# Designing a minibinder against a bacterial 4Fe-4S dicluster protein

A helical tryptophan stands out at this site on the target, a bacterial 4Fe-4S dicluster domain-containing protein. Around it lie other aromatic side chains, charged residues and short strands. The binder has 84 residues.

Target sequence: MLVIYPKWCKACGICYDLCPQGTLDSDDEGKVYIKYPETCTGCRICELHCPDFAILVTGEPRKAPKAPDK

Starting binder: SREALYERLKDLLQDGYPGTEVVDIAKDEYGLSDDQVDRLEDARVDARDALRDFVEENPDDVDPDSAAEVIADVLADNLLDILQ

Predicted complex (target, then binder):
């Protein structure tokens, strides 16, 4: 499960640029949101690379499909 | 005191200062050396892990004010230990 705290998100783009599944995208302010929640594998790459407390991954890793190409 | 550190750190987080800025503010307010800042940066990682565990165990308490309390508790304990 993904948990996002927008108040601490500084729109750096690291998490949605790094997500290998394409789960995350940016809103109109550049802040992260969950676009394709079904694609999240729980790998924690976004959590580990967020420099602030803006995004967390809970639960165990799982298999999931990748998001469609843009 | 521990209580003063906790309240200051919690206030900063609840005002929207992210973890990187909280460490920078603490460096200036408490006169931390570079080595002490490194120790506080390690505590920021521990606070993130504690928050993740809290959210897993308390899925109804994921609001940002509750999250700030968890983070501030970890950071205050570590900052107190750094300053002793």
């Amino acid at each position: 499960m993904l948990v996002i705290y927008p108040k601490w998100c500084k729109a750096c783009g690291i998490c949605y640029d790094l997500c290998p599944q394409g789960t995350l995208d940016s809103d109109d302010e550049g802040k992260v949101y969950i676009k394709y929640p079904e694609t999240c594998t729980g790998c924690r790459i976004c959590e580990l690379h967020c420099p602030d407390f803006a995004i967390l991954v809970t639960g165990e890793p799982r298999k999931a499909p990748k998001a469609p190409d843009k | 005191s521990r209580e003063a550190l906790y309240e200051r750190l919690k206030d900063l987080l609840q005002d929207g200062y992210p973890g990187t800025e909280v460490v920078d503010i603490a460096k200036d307010e408490y006169g931390l050396s570079d080595d002490q800042v490194d120790r506080l940066e390690d505590a920021r990682v521990d606070a993130r892990d504690a928050l993740r565990d809290f959210v897993e165990e308390n899925p109804d308490d994921v609001d940002p004010d509750s999250a700030a309390e968890v983070i501030a508790d970890v950071l205050a304990d570590n900052l107190l230990d750094i300053l002793q």

All structures and binding effects described here are computed predictions, not measurements. Each variant carries two substitutions in the binder and is compared with the reference, the best design up to that point.

## The aromatic patch and its rim

Is binding enhanced by valine 62 to leucine with isoleucine 71 to methionine?

Prediction: No, essentially unaltered, so the starting design remains the reference. Leu62 touches target Val3 but loses a backbone hydrogen bond to target Tyr5. Met71 keeps contact with target Trp8 and gives up Phe53, changes the interface seems to tolerate.

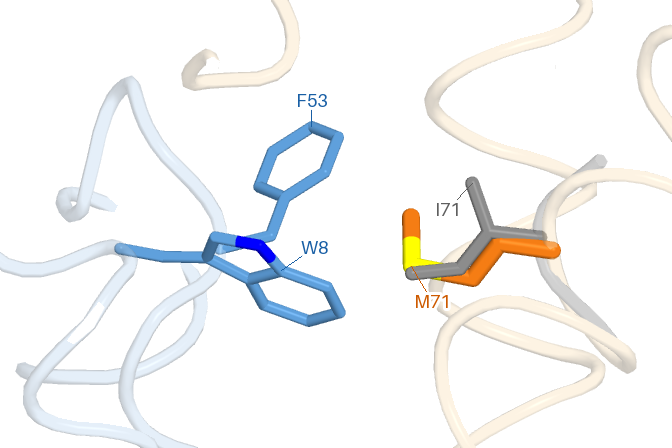
Isoleucine 71 to methionine beside target Trp8 and Phe53, with the old side chain gray, the new one orange and target residues blue. Each close-up shows one of several predicted models, with close polar atoms joined by dashes; only those that persist from model to model count as bonds in the text.

Does affinity rise or fall with proline 18 to glycine and arginine 44 to lysine?

Prediction: It rises, and both substitutions enter the reference. Gly18 only grazes target Trp8, Lys10 and Asp52, where proline rested, while Lys44 preserves arginine's contacts with target Pro51 and Phe53. Binder Gly16 gains a backbone hydrogen bond to target Lys10, perhaps because the loop is more flexible.

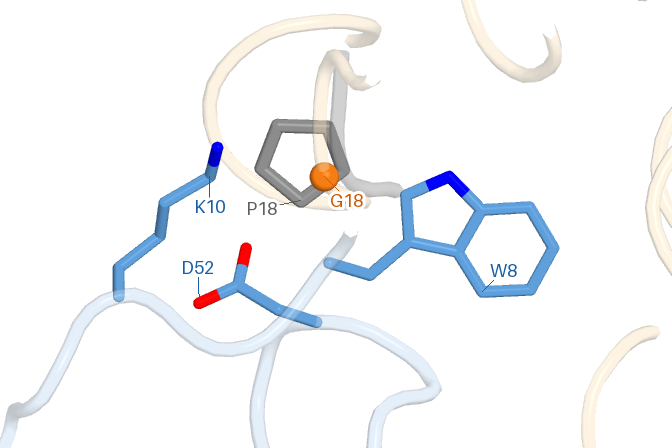
Proline 18 to glycine near target Trp8, Lys10 and Asp52.

Is arginine 48 to threonine with proline 64 to alanine likely to harm binding?

Prediction: No, likely neutral, and the reference stands. Thr48 retains target Glu47 but no longer reaches Leu48 or Phe53, and Ala64 leaves target Tyr5. New contacts from binder Leu51, Arg52 and Val55 may compensate.

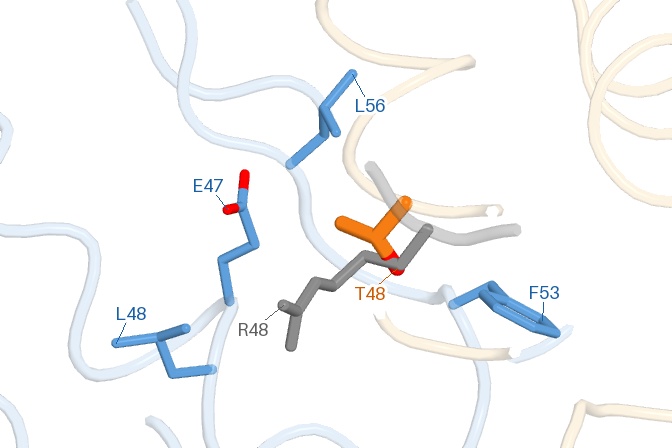
Arginine 48 to threonine near target Glu47, Leu48 and Phe53.

## Along the third helix

True or false: glutamate 21 to glutamine with glutamate 56 to arginine would boost affinity.

Prediction: False; affinity stays level, and neither is kept. Gln21 loses the salt bridge to target Lys10, while Arg56, on the third helix, makes one with target Glu60. One charge pair may simply replace another.

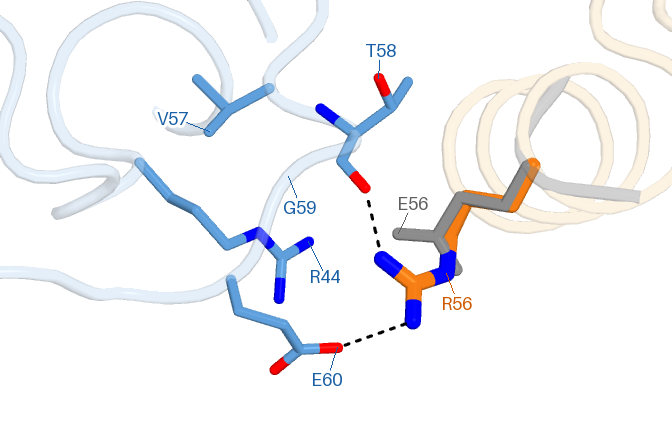
Glutamate 56 to arginine near target Thr58, Gly59 and Glu60.

Assume lysine 44 to glutamine and arginine 48 to methionine are introduced. Does binding drop?

Prediction: Yes, it drops. Gln44 lacks lysine's hydrogen bond to the backbone of target Pro51, and Met48 exchanges target Glu47 and Leu48 for Leu56. Removing two positive charges near an acidic residue and backbone oxygens could explain the loss.

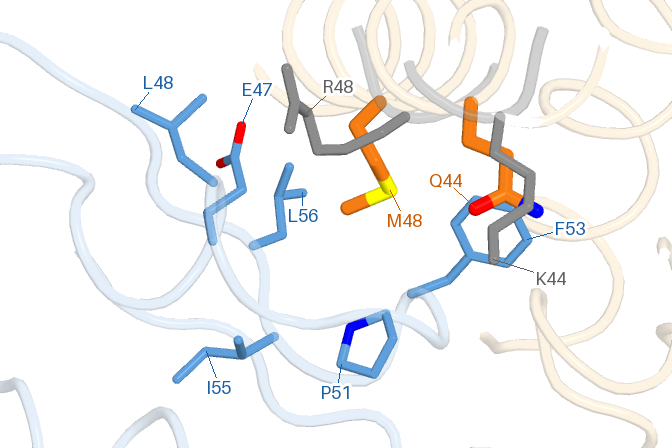
Lysine 44 to glutamine and arginine 48 to methionine near target Glu47, Pro51 and Phe53.

Is binding enhanced by leucine 51 to phenylalanine with isoleucine 71 to valine?

Prediction: No, diminished. Phe51 extends beyond target Leu56 to Tyr5, Trp8 and Phe53, but the shorter Val71 loses target Trp8, and binder Leu13 loses target Phe53. The added ring may disturb an already close fit.

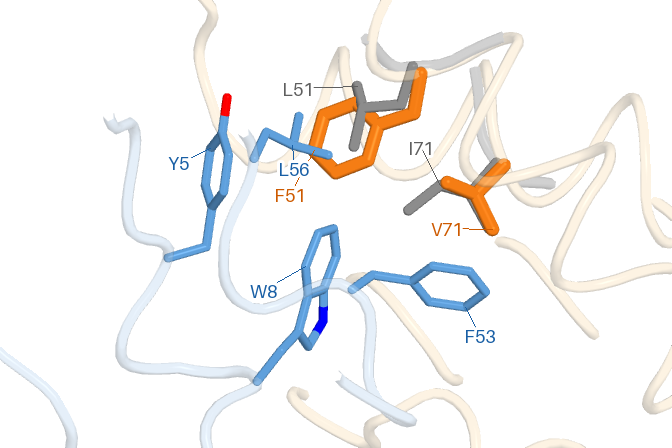
Leucine 51 to phenylalanine and isoleucine 71 to valine among target Tyr5, Trp8, Phe53 and Leu56.

Does arginine 52 to glutamate with isoleucine 71 to threonine gain or lose affinity?

Prediction: It loses affinity. Binder Arg52 pairs with target Glu47 while lying near target Arg44. Glu52 reverses this, so one repulsion remains. Thr71 also loses target Trp8 and brings a polar group into a greasy patch.

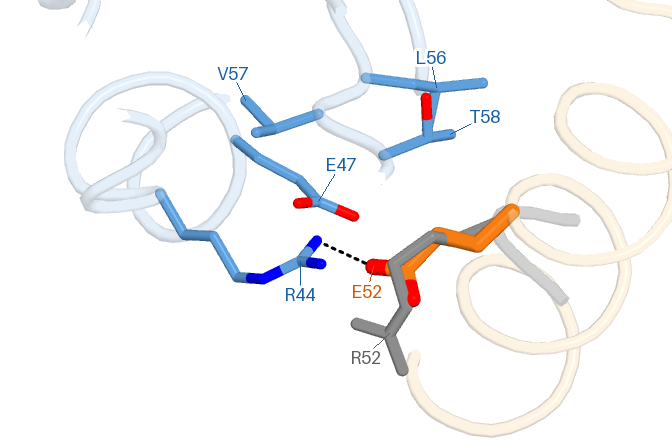
Arginine 52 to glutamate near target Arg44 and Glu47.

## The first helix and the stretch beyond it

Is leucine 13 to proline with aspartate 65 to alanine likely to be harmful?

Prediction: Yes, likely harmful. Pro13 keeps the backbone hydrogen bond to target Trp8 but loses Phe53, and proline may strain the first helix. Ala65 gives up only a faint contact with target Lys7.

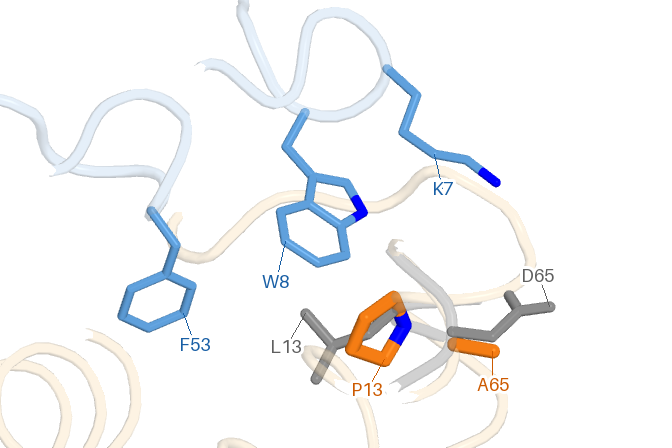
Leucine 13 to proline and aspartate 65 to alanine near target Lys7, Trp8 and Phe53.

True or false: glycine 19 to alanine with leucine 51 to valine would raise affinity.

Prediction: False; affinity goes down. Ala19 still bonds to target Asp52 through its backbone and now touches target Phe53, which binder Leu13 and Ala47 both lose. The methyl group may displace better packing, though Val51, still on target Leu56, could also be responsible.

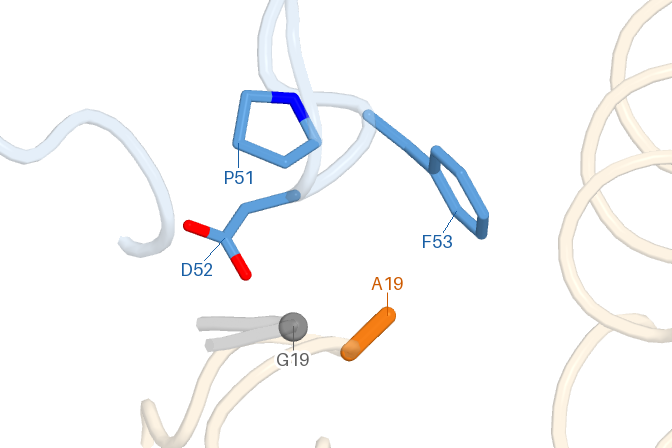
Glycine 19 to alanine beside target Pro51, Asp52 and Phe53.

Suppose we make glycine 16 to methionine and isoleucine 71 to valine. Does binding weaken?

Prediction: Yes, it weakens. Met16 retains the backbone hydrogen bond to target Lys10 without adding packing. Val71 again loses target Trp8 while binder Leu13 loses target Phe53, hinting that valine is too small here.

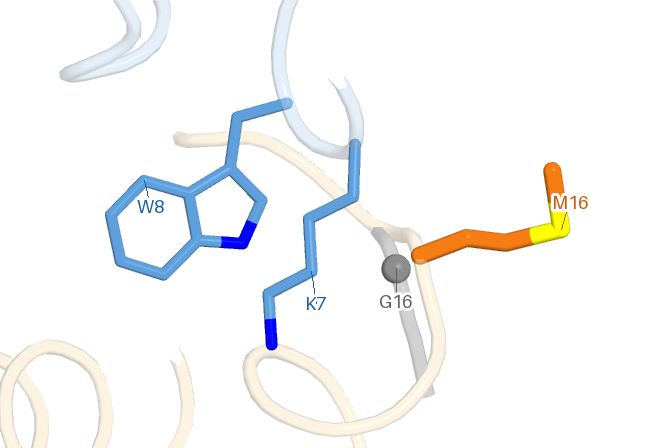
Glycine 16 to methionine near target Lys7 and Trp8.

## Charged residues and the aromatic patch

Does arginine 48 to threonine with valine 62 to aspartate enhance binding?

Prediction: No, it is essentially unaltered, and the reference stays. Thr48 again keeps only target Glu47, and Asp62 makes no lasting contact, losing the bond to target Tyr5. A new salt bridge from binder Asp65 to target Lys7 may offset this.

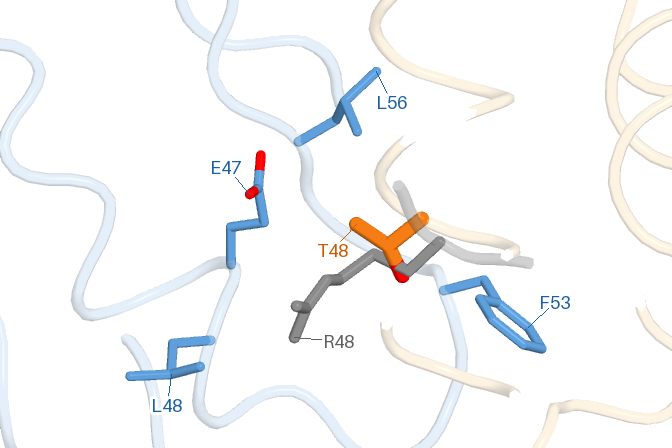
Arginine 48 to threonine beside target Glu47, Leu48, Phe53 and Leu56.

Is affinity gained or lost with lysine 44 to arginine and arginine 52 to aspartate?

Prediction: It is lost. Binder Arg44 makes the same contacts as lysine. Asp52, like glutamate earlier, pairs with target Arg44 but sits near target Glu47, and it sheds arginine's packing. An acid seems a poor match for this mixed pair.

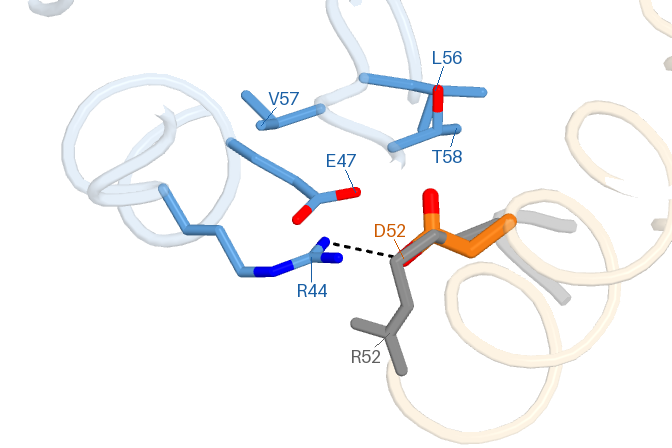
Arginine 52 to aspartate near target Arg44 and Glu47.

Are leucine 13 to alanine and glutamine 14 to alanine likely to hurt binding?

Prediction: Yes, they likely do. The backbone hydrogen bonds to target Trp8 and Lys7 survive, but Ala13 cannot reach target Phe53, and binder Ala68 loses target Trp8. As with proline, the loss of leucine's nonpolar reach is a plausible cause.

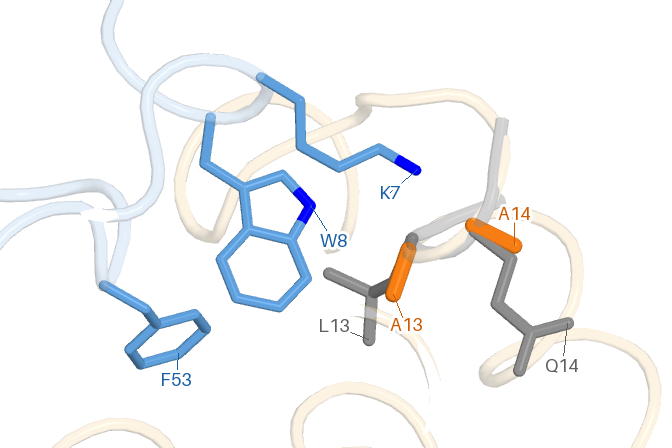
Leucine 13 to alanine and glutamine 14 to alanine near target Lys7, Trp8 and Phe53.

True or false: glutamate 21 to tyrosine with lysine 44 to proline would boost affinity.

Prediction: False; affinity falls. Tyr21 abandons the salt bridge to target Lys10, and Pro44 loses the hydrogen bond to target Pro51. Binder Gly19 and Thr20 also lose their backbone bonds to target Asp52, suggesting that this whole edge loosens.

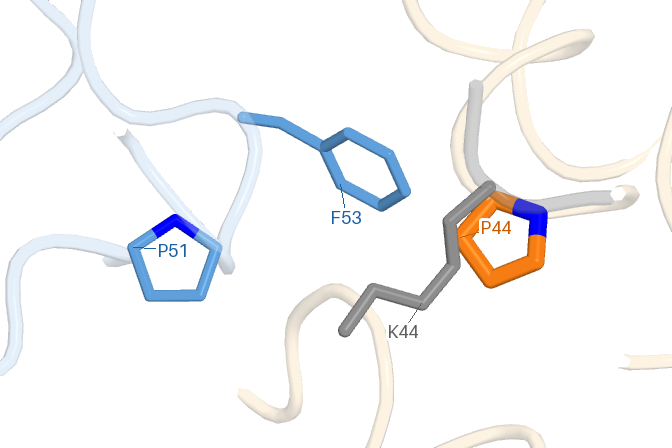
Lysine 44 to proline near target Pro51 and Phe53.

Assume arginine 52 to valine and proline 64 to valine are introduced. Does binding drop?

Prediction: No, it rises, and this variant becomes the reference. Val52 leaves the target's charged pair and rests on target Leu56, trading a salt bridge and a repulsion for nonpolar contact. Val64 adds target Trp8 to Tyr5 and Lys7, although binder Ile71 loses that tryptophan. Binder Arg48 gains a hydrogen bond to the backbone of target Glu47.

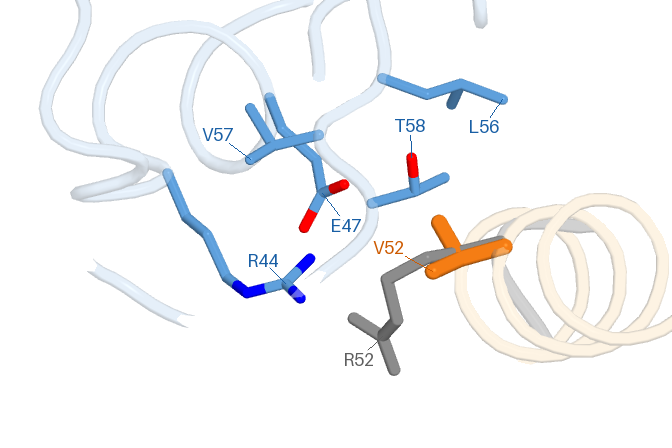
Arginine 52 to valine near target Arg44, Glu47 and Leu56.

Is binding enhanced by valine 52 to arginine with aspartate 73 to glutamate?

Prediction: No, diminished. Arg52 regains the salt bridge with target Glu47 and the repulsion with target Arg44, while leaving target Leu56. Residue 73 has no stable target contact in either form, so the result suggests, without proving, that valine suits position 52 better.

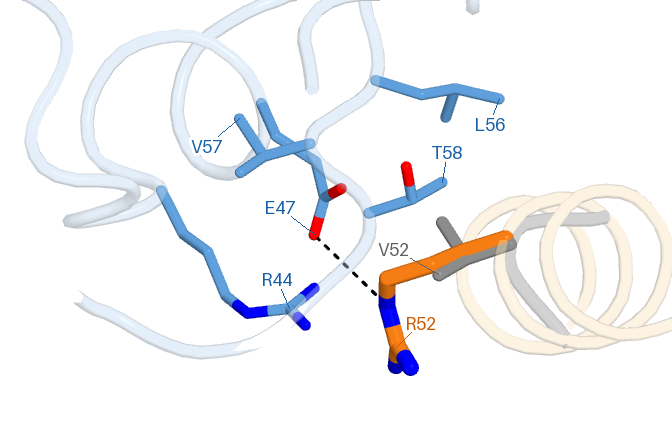
Valine 52 to arginine near target Arg44, Glu47 and Leu56.

## The target's proline loop and strands

Does lysine 44 to proline with valine 62 to proline gain or lose affinity?

Prediction: It loses a great deal. Pro62 keeps the backbone bond to target Tyr5, but Pro44 again cannot bond to target Pro51. Further along the binder's third helix, Arg48 loses its hydrogen bond and Val52 leaves target Leu56, as might happen if proline distorts the helix.

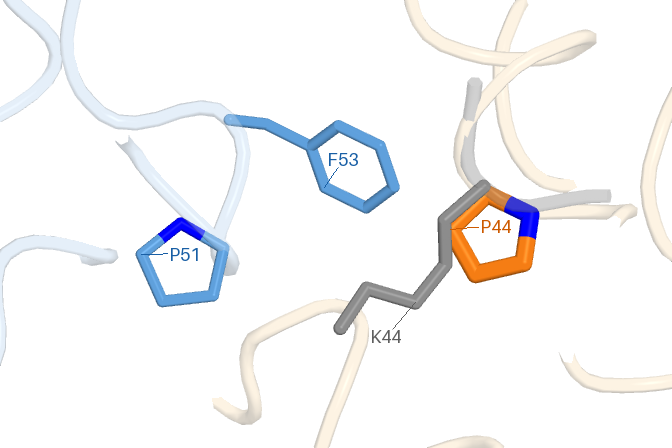
Lysine 44 to proline beside target Pro51 and Phe53.

Is glycine 19 to phenylalanine with leucine 51 to isoleucine likely to be harmful?

Prediction: Yes, likely very harmful. Like alanine before it, Phe19 touches target Phe53 while binder Leu13 loses that contact, so there may be little room for a side chain. Ile51 stays on target Leu56, though its branching near the backbone may fit less well.

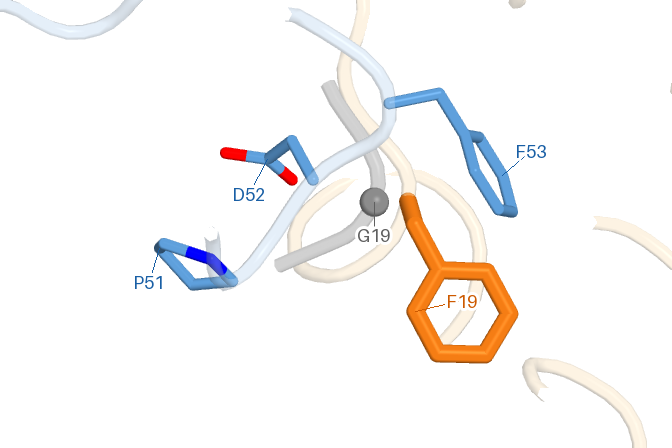
Glycine 19 to phenylalanine beside target Pro51, Asp52 and Phe53.

True or false: proline 59 to leucine with serine 66 to threonine would boost affinity.

Prediction: True, affinity goes up, and both are kept. Neither position contacts the target steadily, before or after. Binder Asp60, however, now touches target Val3 and hydrogen bonds to target Thr58, perhaps because the loop can settle differently without proline.

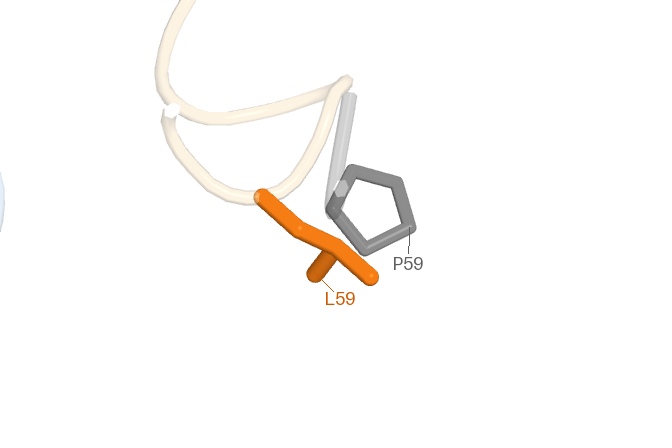
Proline 59 to leucine, with no target residue close enough to be drawn.

## What this target wants from a binder

That last variant is the best overall and is predicted to bind far better than the start, with a confidently modelled interface. It carries Gly18, Lys44, Val52, Leu59, Val64 and Thr66.

Final binder: SREALYERLKDLLQDGYGGTEVVDIAKDEYGLSDDQVDRLEDAKVDARDALVDFVEENLDDVDVDTAAEVIADVLADNLLDILQ

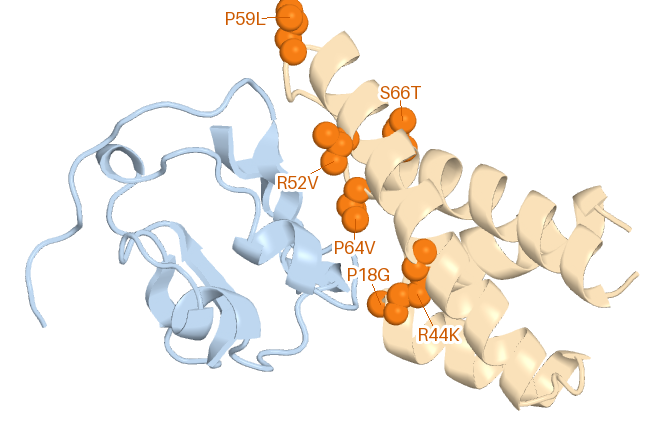
The final complex, with the target pale blue, the binder pale orange and side chains that differ from the start as orange spheres.

Because substitutions come in pairs, preferences at single positions are inferences. The predictions favor nonpolar cover for target Tyr5, Trp8 and Phe53, supplied by binder Leu13, Val64, Ala67, Ala68 and Ile71. They also favor binder Leu51 and Val52 against target Leu56.

Around that core, they favor glycine at binder positions 16, 18 and 19, in a stretch whose backbone bonds to target Lys10 and Asp52. Position 44 suits a long, basic hydrogen bond donor for the backbone of target Pro51, and binder Asp60 adds a bond to target Thr58. Positions 48, 56 and 62 appear more tolerant.

The predictions disfavor proline at binder positions 13 and 44, alanine at 13, valine or threonine at 71, and a side chain at 19. They also disfavor phenylalanine, valine or isoleucine at 51, and either charge at 52, where the target presents both.